The antibody Fv studied here covers a patch of the damage inducible protein CinA from Halobacteria, where a tryptophan-bearing loop lies beside other loops and short stretches of helix and strand. All structures and outcomes are computed, not measured: the effect of each replacement is inferred from how favorably a predicted interface is rated.

Target sequence: MNDDIDRTLPMDVADALRETEETLSVAESCTGGLIGAAITAVPGASDYFESGLTTYAYDAKRRHLGVGREPLDEHGAVSEPVAREMARGVRDVTNVTWGVSTTGVAGPTGGGEETPVGTVFIGVAYAGPWGSESSYATVSRYEFSGDRADVRAKTVDRALADLLAEVKGQHPEAVDAETDIDLETNADTDTDTDTDTDTAE

Starting Fv: VH: QVQLVQSGAEVQKPGASVKVSCKASGYTFTNLVINWVRQATGQGLEWMGWMNMNSDKPGYAQKFQGRVTLTRNTSISTAYMELTSLRSEDTAVYYCATIKEIKRINIVYLEYWGQGTLVTVSS VL: DIQLTQSPSSLSASVGDSVTITCRASQGIYNSLAWYQQRPGKVPEVLIYAASTLLSGVPSRFSGSGSGTDFTLTISSLQPEDVATYYCQKNGIYTLTFGQGTRLEIK

The two are predicted to dock like this:
Amino acid sequence: MNDDIDRTLPMDVADALRETEETLSVAESCTGGLIGAAITAVPGASDYFESGLTTYAYDAKRRHLGVGREPLDEHGAVSEPVAREMARGVRDVTNVTWGVSTTGVAGPTGGGEETPVGTVFIGVAYAGPWGSESSYATVSRYEFSGDRADVRAKTVDRALADLLAEVKGQHPEAVDAETDIDLETNADTDTDTDTDTDTAE
Amino acid sequence: QVQLVQSGAEVQKPGASVKVSCKASGYTFTNLVINWVRQATGQGLEWMGWMNMNSDKPGYAQKFQGRVTLTRNTSISTAYMELTSLRSEDTAVYYCATIKEIKRINIVYLEYWGQGTLVTVSS
Amino acid sequence: DIQLTQSPSSLSASVGDSVTITCRASQGIYNSLAWYQQRPGKVPEVLIYAASTLLSGVPSRFSGSGSGTDFTLTISSLQPEDVATYYCQKNGIYTLTFGQGTRLEIK
């Protein structure tokens, strides 16, 4: 037990955001608050973690995150455009550097033809230096295996790993000395990391 | 300790243009983002736009889009604001100012200000 | 398109008074608000950012509060040197917006 105190993704995120002096908020749908719970399990999370908003309902996404009617009506809540607007929304509403969003079908029901059970979109939005035009948002689509609890847990880990990769991308020298997180080491097979046009820019 | 020194007062006729300069010192010029703000006599502050001294890319307040042009000359550490098609209501003191960004909380304010340049538009 | 509306437009108060100036945003801006002081004949200077954080060197009689749409600047014991116009300001991703200002005089 004592030799199992290894670095975890929440601790790696904490180290990275403290070193870069950046801040984080999360917008959760299918994960229901689990990302915020994982983040706040690290002592001193208030140094970098501003808030977590669990926006499960359609109207909650609109009211609290400013997600537009058009992407919700045209694409549904489990979609790349909605995940992007959720990530941007939580970043902007809470005045933080990084916004992370999760929306998906955790199951056991609720799947559709284009969003089968286990489908999750994870958004990461960055607020770059003011006047630099370097702000962005990325979205990745995953299909996780397992039951509802598995999908939710895998989503938490993937969201934190995706965030860490983006932080490292913006601050390669500051973060690179600390950890190397490989997004390709997933134990589940065939996570589709090919994103559509929104991440191909 | 950024210092911003602006060009002197200008008197212009309606329809003319004016170009105000803002020379920066005490900091690496290309690391600055310089904003322009004007203040008519007895009136409030009105934001006009910004210029990133590194990328040479400006942004403009909607009210001034099409009439204001922001430029810079890095070799002399100087930013410029040009306002065209002047009208009497353009009579104001024009300021340049640098930003301070509090990155942790994504907050921006104007930290160091030039002394201001009075532009008077009269026939 | 976010507007900031300050009130009152002007006020007079005596040395030692507690005064309050308000700034209202047309939409929620969380805590993205700064307060400036512009003394007569001087350039504006920031007092407070993030609604409530005082800059170093700003006297402790100044305080800011609020979040969302309603913000206040309070001077708890007015001094003669506080004669100025006070402005609120918010930033967006690409923009700055100022309130119209509040002129404070000593009587």

Numbering runs sequentially along each chain. Binder residues carry a VH or VL prefix, and residues without one belong to the target.

In the starting model, target W130 is surrounded by VH V33, N35, W50, I99, E101 and V108, together with VL L96. CDR-H3 also reaches T23, D47 and A127, while VL Y30 lies against E50 and T94. Each mutant is compared with its parent, the best design up to that point.

## VL N31S

With VL N31S, the binder is expected to bind more tightly. The CDR-L1 asparagine only grazes N95, and the smaller serine makes no steady target contact. Nearby, VL K90 gains a hydrogen bond to N95, while VL Y30 loses its bond to E50. The benefit may therefore be indirect, arising from how the light-chain loops settle. This mutant becomes the parent.

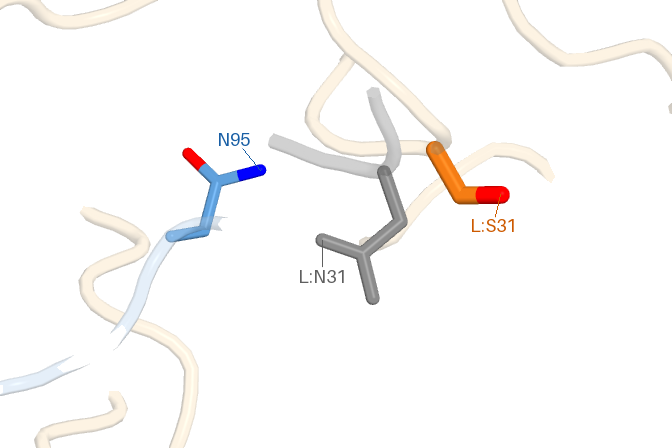
VL N31S near target N95, with the old side chain in gray, the new one in orange and the target in blue. Throughout, dashed lines are the polar contacts of just the one model drawn; only those that persist from model to model count as bonds in the text.

## VH I105T

The VH I105T change is predicted to hurt binding. Both isoleucine and the smaller, polar threonine merely brush N95 from CDR-H3, and VH R104 even adds packing against E21. The contacts do not explain the decline, and the isoleucine stays.

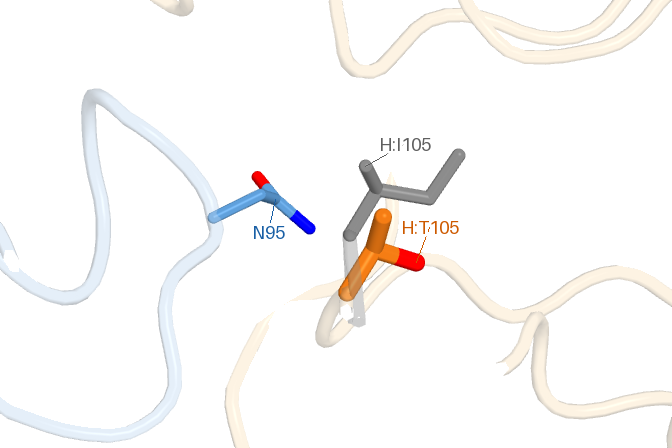
VH I105T beside target N95.

## VH N35D + VL I29F + VL Y30H

Consider VH N35D + VL I29F + VL Y30H. Together they hurt predicted binding badly, and the model cannot place the mutant with confidence. In the parent, VH N35 packs against W130, VL I29 lightly touches V93 and N95, and VL Y30 rests on V93 and T94. A charge beside the tryptophan or a smaller ring at VL 30 could be costly, but neither is tested alone. The set is dropped.

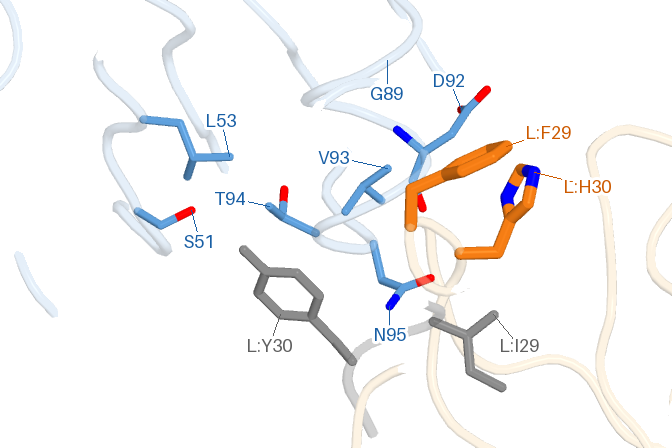
VL Y30H and VL I29F laid onto the parent's pose, near target S51, L53 and D92 to N95.

## VH N35Q

The VH N35Q mutation compromises predicted affinity. Glutamine keeps the amide but is a carbon longer, and the CDR-H1 packing against W130 dwindles to a light touch. The backbones of VL G92 and VL I93 also lose their hydrogen bonds to W130. New bonds form elsewhere, to N95 and the W130 backbone, but apparently do not compensate for a disturbed pocket. The asparagine is kept.

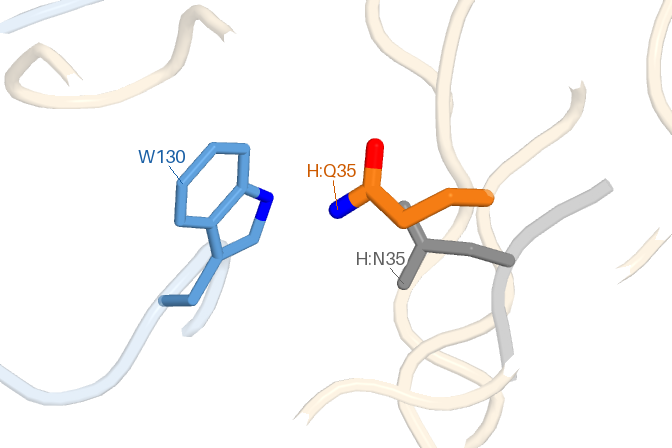
VH N35Q beside target W130.

## VL Y94D

With VL Y94D, the binder is expected to bind much more tightly. The CDR-L3 tyrosine packs against E133, whereas aspartate hydrogen-bonds to the backbone of G131 and E133. An acid near a glutamate might seem unpromising, but a short carboxylate is well suited to accepting bonds from a loop's backbone NH groups. That probably outweighs the contacts lost by VL Y30 with V93 and by VL I93 with D92 and W130. This mutant is the new parent.

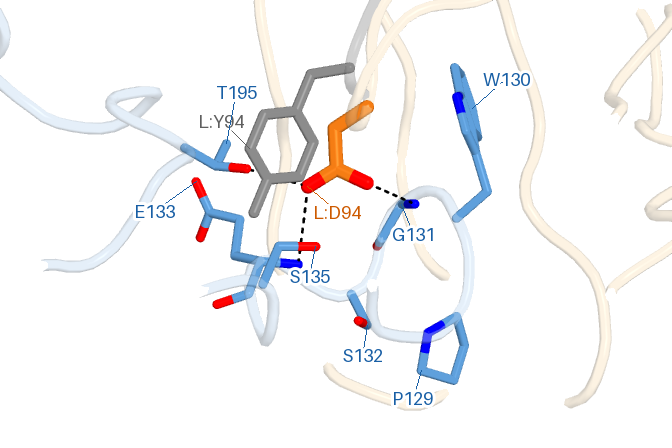
VL Y94D beside the target loop from P129 to E133.

## VL I93D

The VL I93D change is predicted to hurt binding severely. This CDR-L3 isoleucine packs against R91 and A127, and with aspartate no reliable pose emerges. Although an arginine is close, the position seems to need nonpolar bulk that a short acid cannot supply. The parent is unchanged.

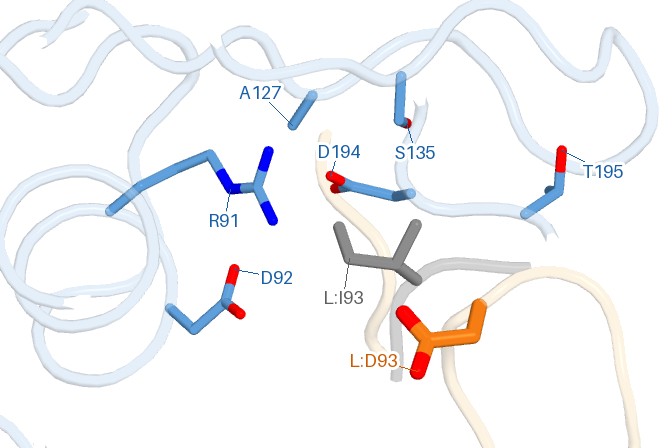
VL I93D near target R91, D92 and A127.

## VH I99V

Next comes VH I99V. It weakens modelled binding to the target. Valine still packs against W130 from CDR-H3, but has one carbon fewer and may fill the pocket less completely. The backbone bond from VL I29 to N95 also disappears. The replacement is set aside.

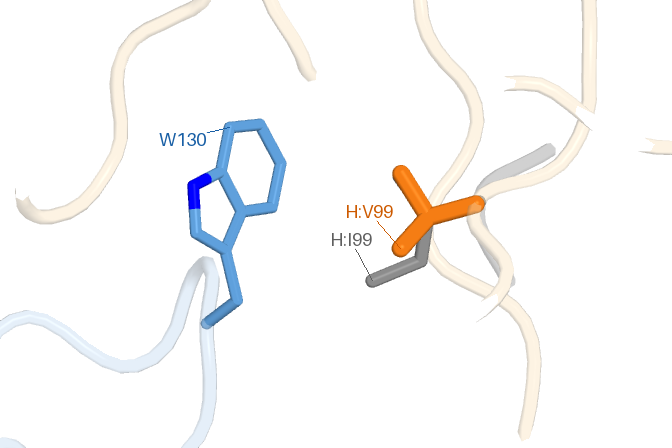
VH I99V against target W130.

## VH E101K

The VH E101K mutation sharply compromises predicted affinity. The CDR-H3 glutamate packs against P129 and W130 and hydrogen-bonds to the W130 backbone, while the lysine mutant has no dependable pose. Lysine reverses the charge and cannot accept a hydrogen bond, so it likely removes an anchor on this loop. The glutamate remains.

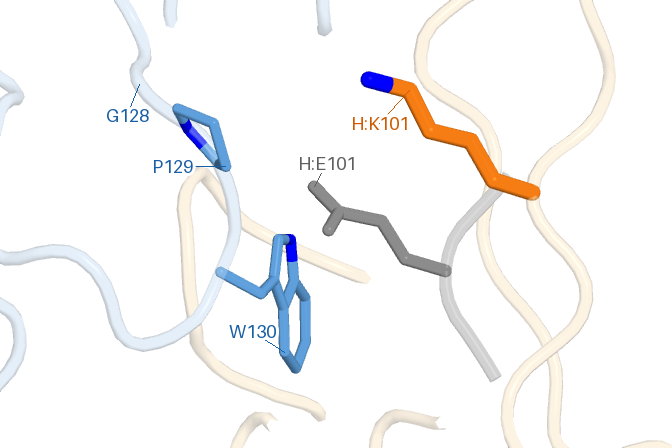
VH E101K beside target G128, P129 and W130.

## VH I99L

With VH I99L, the binder is expected to bind far less tightly. Leucine still packs against W130, but the pose shifts. VH N35 leaves W130, VH W50 leaves E133 and VH N52 loses its bond to G131, although VL Y30 gains a backbone bond with V93. Leucine matches isoleucine in size but branches differently, so this result and the valine one suggest that exact shape matters here. Isoleucine is retained.

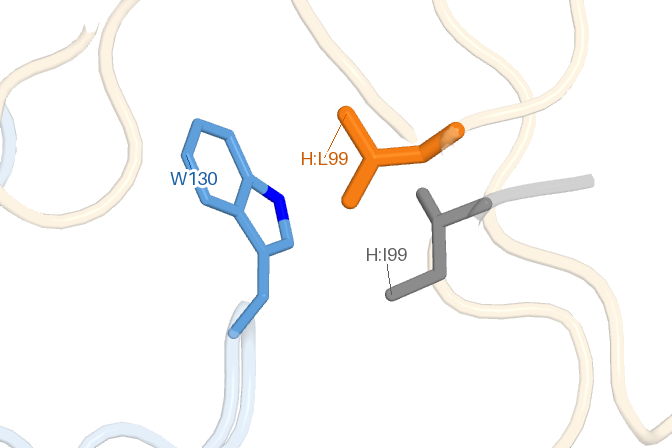
VH I99L against target W130.

## VH T30K + VH P58T + VL I29F

The VH T30K + VH P58T + VL I29F combination is predicted to help binding. VH 30 has no steady target contact before or after, and VH 58 only skims E133 in both forms. At VL 29, a backbone bond to N95 gives way to phenylalanine packing against V93, a natural nonpolar pairing.

VH K57, next to the replaced proline, now bonds to the S132 backbone and packs against E133, and VH K103 gains packing on P129. Credit cannot be divided among the replacements, though VL I29F, also part of the earlier triple mutant, is evidently tolerated in this setting. All three are carried forward.

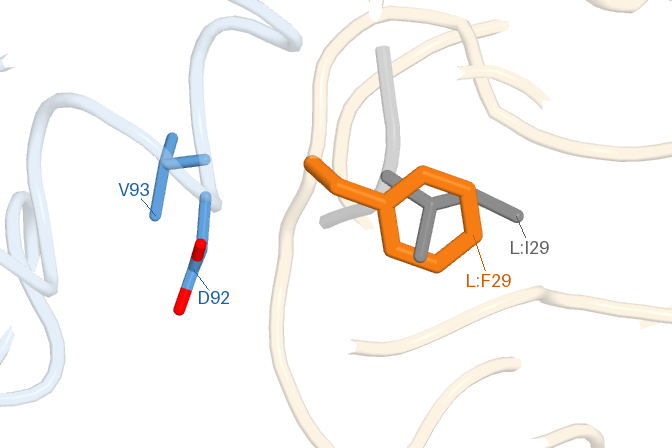
VL I29F beside target D92 and V93.

## VL N91F

Now take VL N91F. It greatly weakens modelled binding. The CDR-L3 asparagine hardly touches W130, and phenylalanine instead packs against N95. Meanwhile VH K103 loses P129 and VH R104 loses its hold on T23. The large ring may win its contact by displacing CDR-H3, and it is not kept.

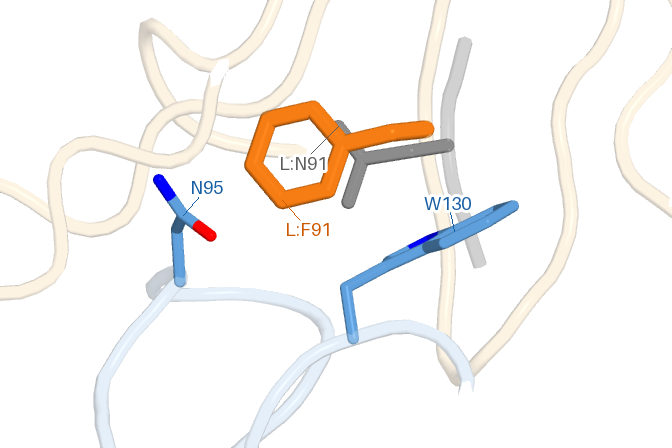
VL N91F with target N95 and W130.

## VL Y30D

The VL Y30D mutation severely compromises predicted affinity. In this parent the tyrosine packs against E50, S51, V93 and T94, hydrogen-bonds to S51, and uses its backbone to bond with V93 and N95. With aspartate, the model finds no convincing pose. Removing the broad ring and putting an acid near E50 could both contribute. The tyrosine stays.

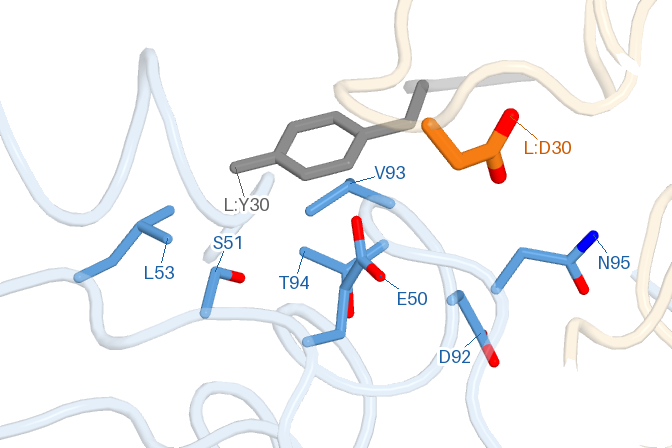
VL Y30D near target E50, S51, V93, T94 and N95.

## VH V108H

With VH V108H, the binder is expected to bind much less tightly. The CDR-H3 valine packs against W130, and the histidine mutant cannot be positioned reliably. A larger, polar ring probably fits poorly in this nonpolar wall of the pocket, so valine is kept.

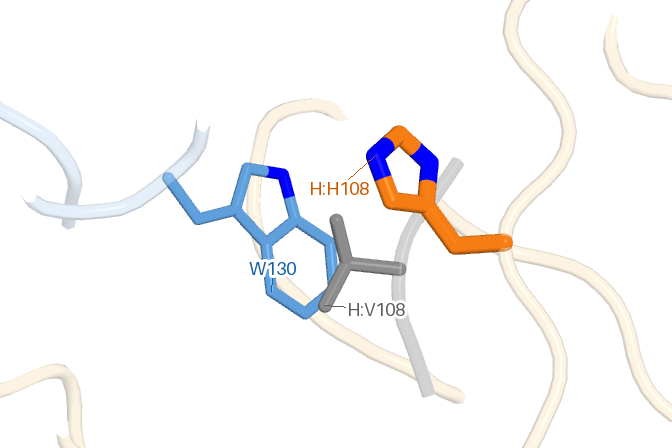
VH V108H beside target W130.

## VH R104L

The VH R104L change is predicted to hurt binding greatly. Arginine packs against T23, bonds to it through its own backbone, and reaches the backbone of D47 with its side chain. Leucine keeps only the packing. VH K103 and VL Y30 also lose contacts, despite gains at VH I105 and VL T95. A long hydrogen-bond donor appears to secure this part of CDR-H3, and the arginine remains.

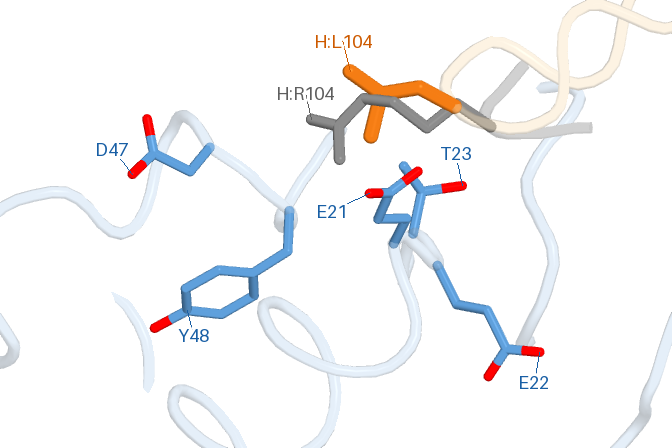
VH R104L near target E21 to T23, D47 and Y48.

## VH I99S + VL F29L + VL S32I

Turn to VH I99S + VL F29L + VL S32I. The set strongly reduces predicted binding. Serine at VH 99 still contacts W130, and leucine at VL 29 packs against L53 as well as V93. VL S32, however, bonds to N95 through both backbone and side chain, whereas isoleucine makes no lasting contact. VH K57, K103 and R104 lose contacts too. The lost N95 bonds and the small residue at VH 99 are plausible causes, but cannot be separated. None of the replacements is kept.

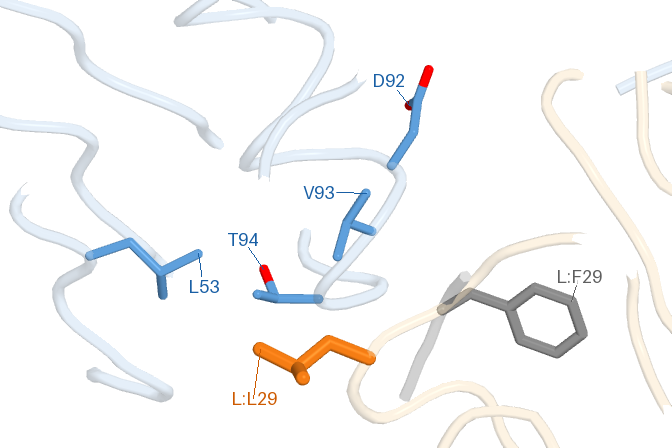
VL F29L near target L53, D92, V93 and T94.

## VL I93E

The VL I93E mutation compromises predicted affinity. Glutamate forms a salt bridge with R91 and packs against S135, replacing the isoleucine's packing on R91 and A127. VL Y30 loses packing on S51, and VL S32 loses its backbone bond to N95. The longer acid is less damaging than aspartate was in an earlier parent, yet the salt bridge seems not to repay the lost nonpolar fit. Isoleucine stays.

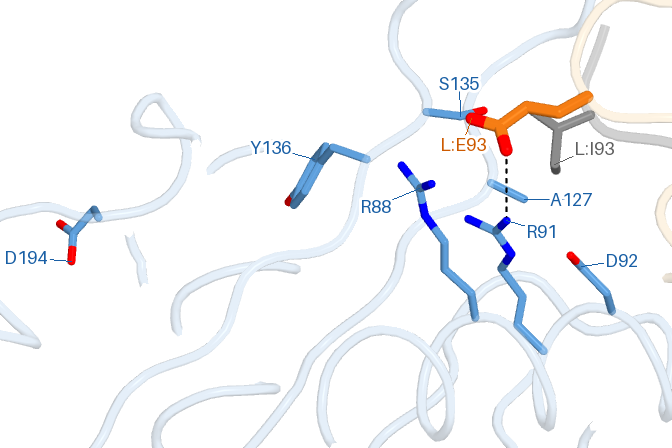
VL I93E near target R91, A127 and S135.

## VL I93P

With VL I93P, the binder is expected to bind far less tightly. Proline packs against D194 in place of R91 and A127, while VH K103 loses P129 and VL Y30 loses contacts with E50 and S51. Like the acids, proline fails to reproduce the isoleucine's packing, and its rigid ring may also reshape CDR-L3. The parent stands.

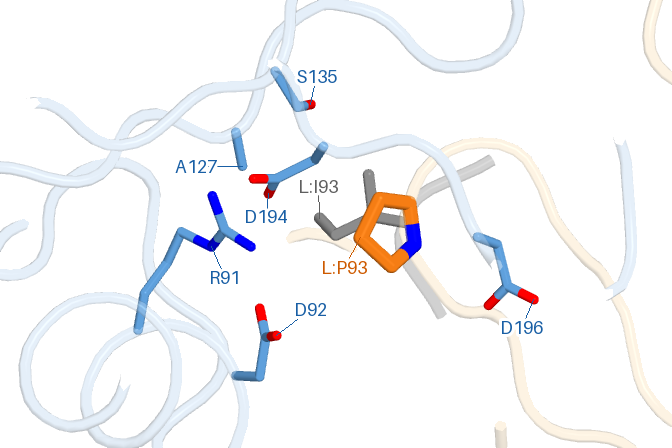
VL I93P near target R91, A127 and D194.

## The resulting design

The best design carries VH T30K + VH P58T + VL I29F + VL N31S + VL Y94D. It has a confidently modelled interface and is predicted to bind much more tightly than the starting Fv.

Final Fv: VH: QVQLVQSGAEVQKPGASVKVSCKASGYTFKNLVINWVRQATGQGLEWMGWMNMNSDKTGYAQKFQGRVTLTRNTSISTAYMELTSLRSEDTAVYYCATIKEIKRINIVYLEYWGQGTLVTVSS VL: DIQLTQSPSSLSASVGDSVTITCRASQGFYSSLAWYQQRPGKVPEVLIYAASTLLSGVPSRFSGSGSGTDFTLTISSLQPEDVATYYCQKNGIDTLTFGQGTRLEIK

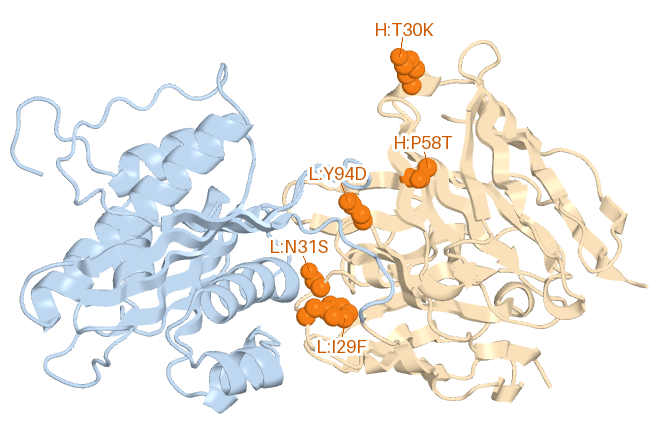
The whole final complex, with the target in pale blue, the binder in pale orange and the side chains that differ from the start as orange spheres.

## What this target wants from a binder

The predictions favor a closely fitted pocket for W130, with isoleucine at VH 99, compact valine at VH 108 and a short amide at VH 35. Even conservative changes of length or branching at VH 35 and VH 99 are unfavorable.

Around that pocket, they favor side chains that hydrogen-bond to the target's backbone: glutamate at VH 101 for W130, aspartate at VL 94 for G131 and E133, and arginine at VH 104 for D47.

On the neighboring surface, they favor tyrosine at VL 30 across E50, S51, V93 and T94, and nonpolar isoleucine at VL 93 against R91 and A127. Serine is preferred to asparagine at VL 31. Phenylalanine at VL 29 and serine at VL 32 also suit this region, though neither is tested alone.

The changes to avoid are charge reversal at VH 101, leucine at VH 104, acids at VL 30 or VL 93, proline at VL 93, and bulky rings at VH 108 or VL 91. In these models, a new contact or salt bridge is seldom worth loosening the hold on W130 and the surface around it.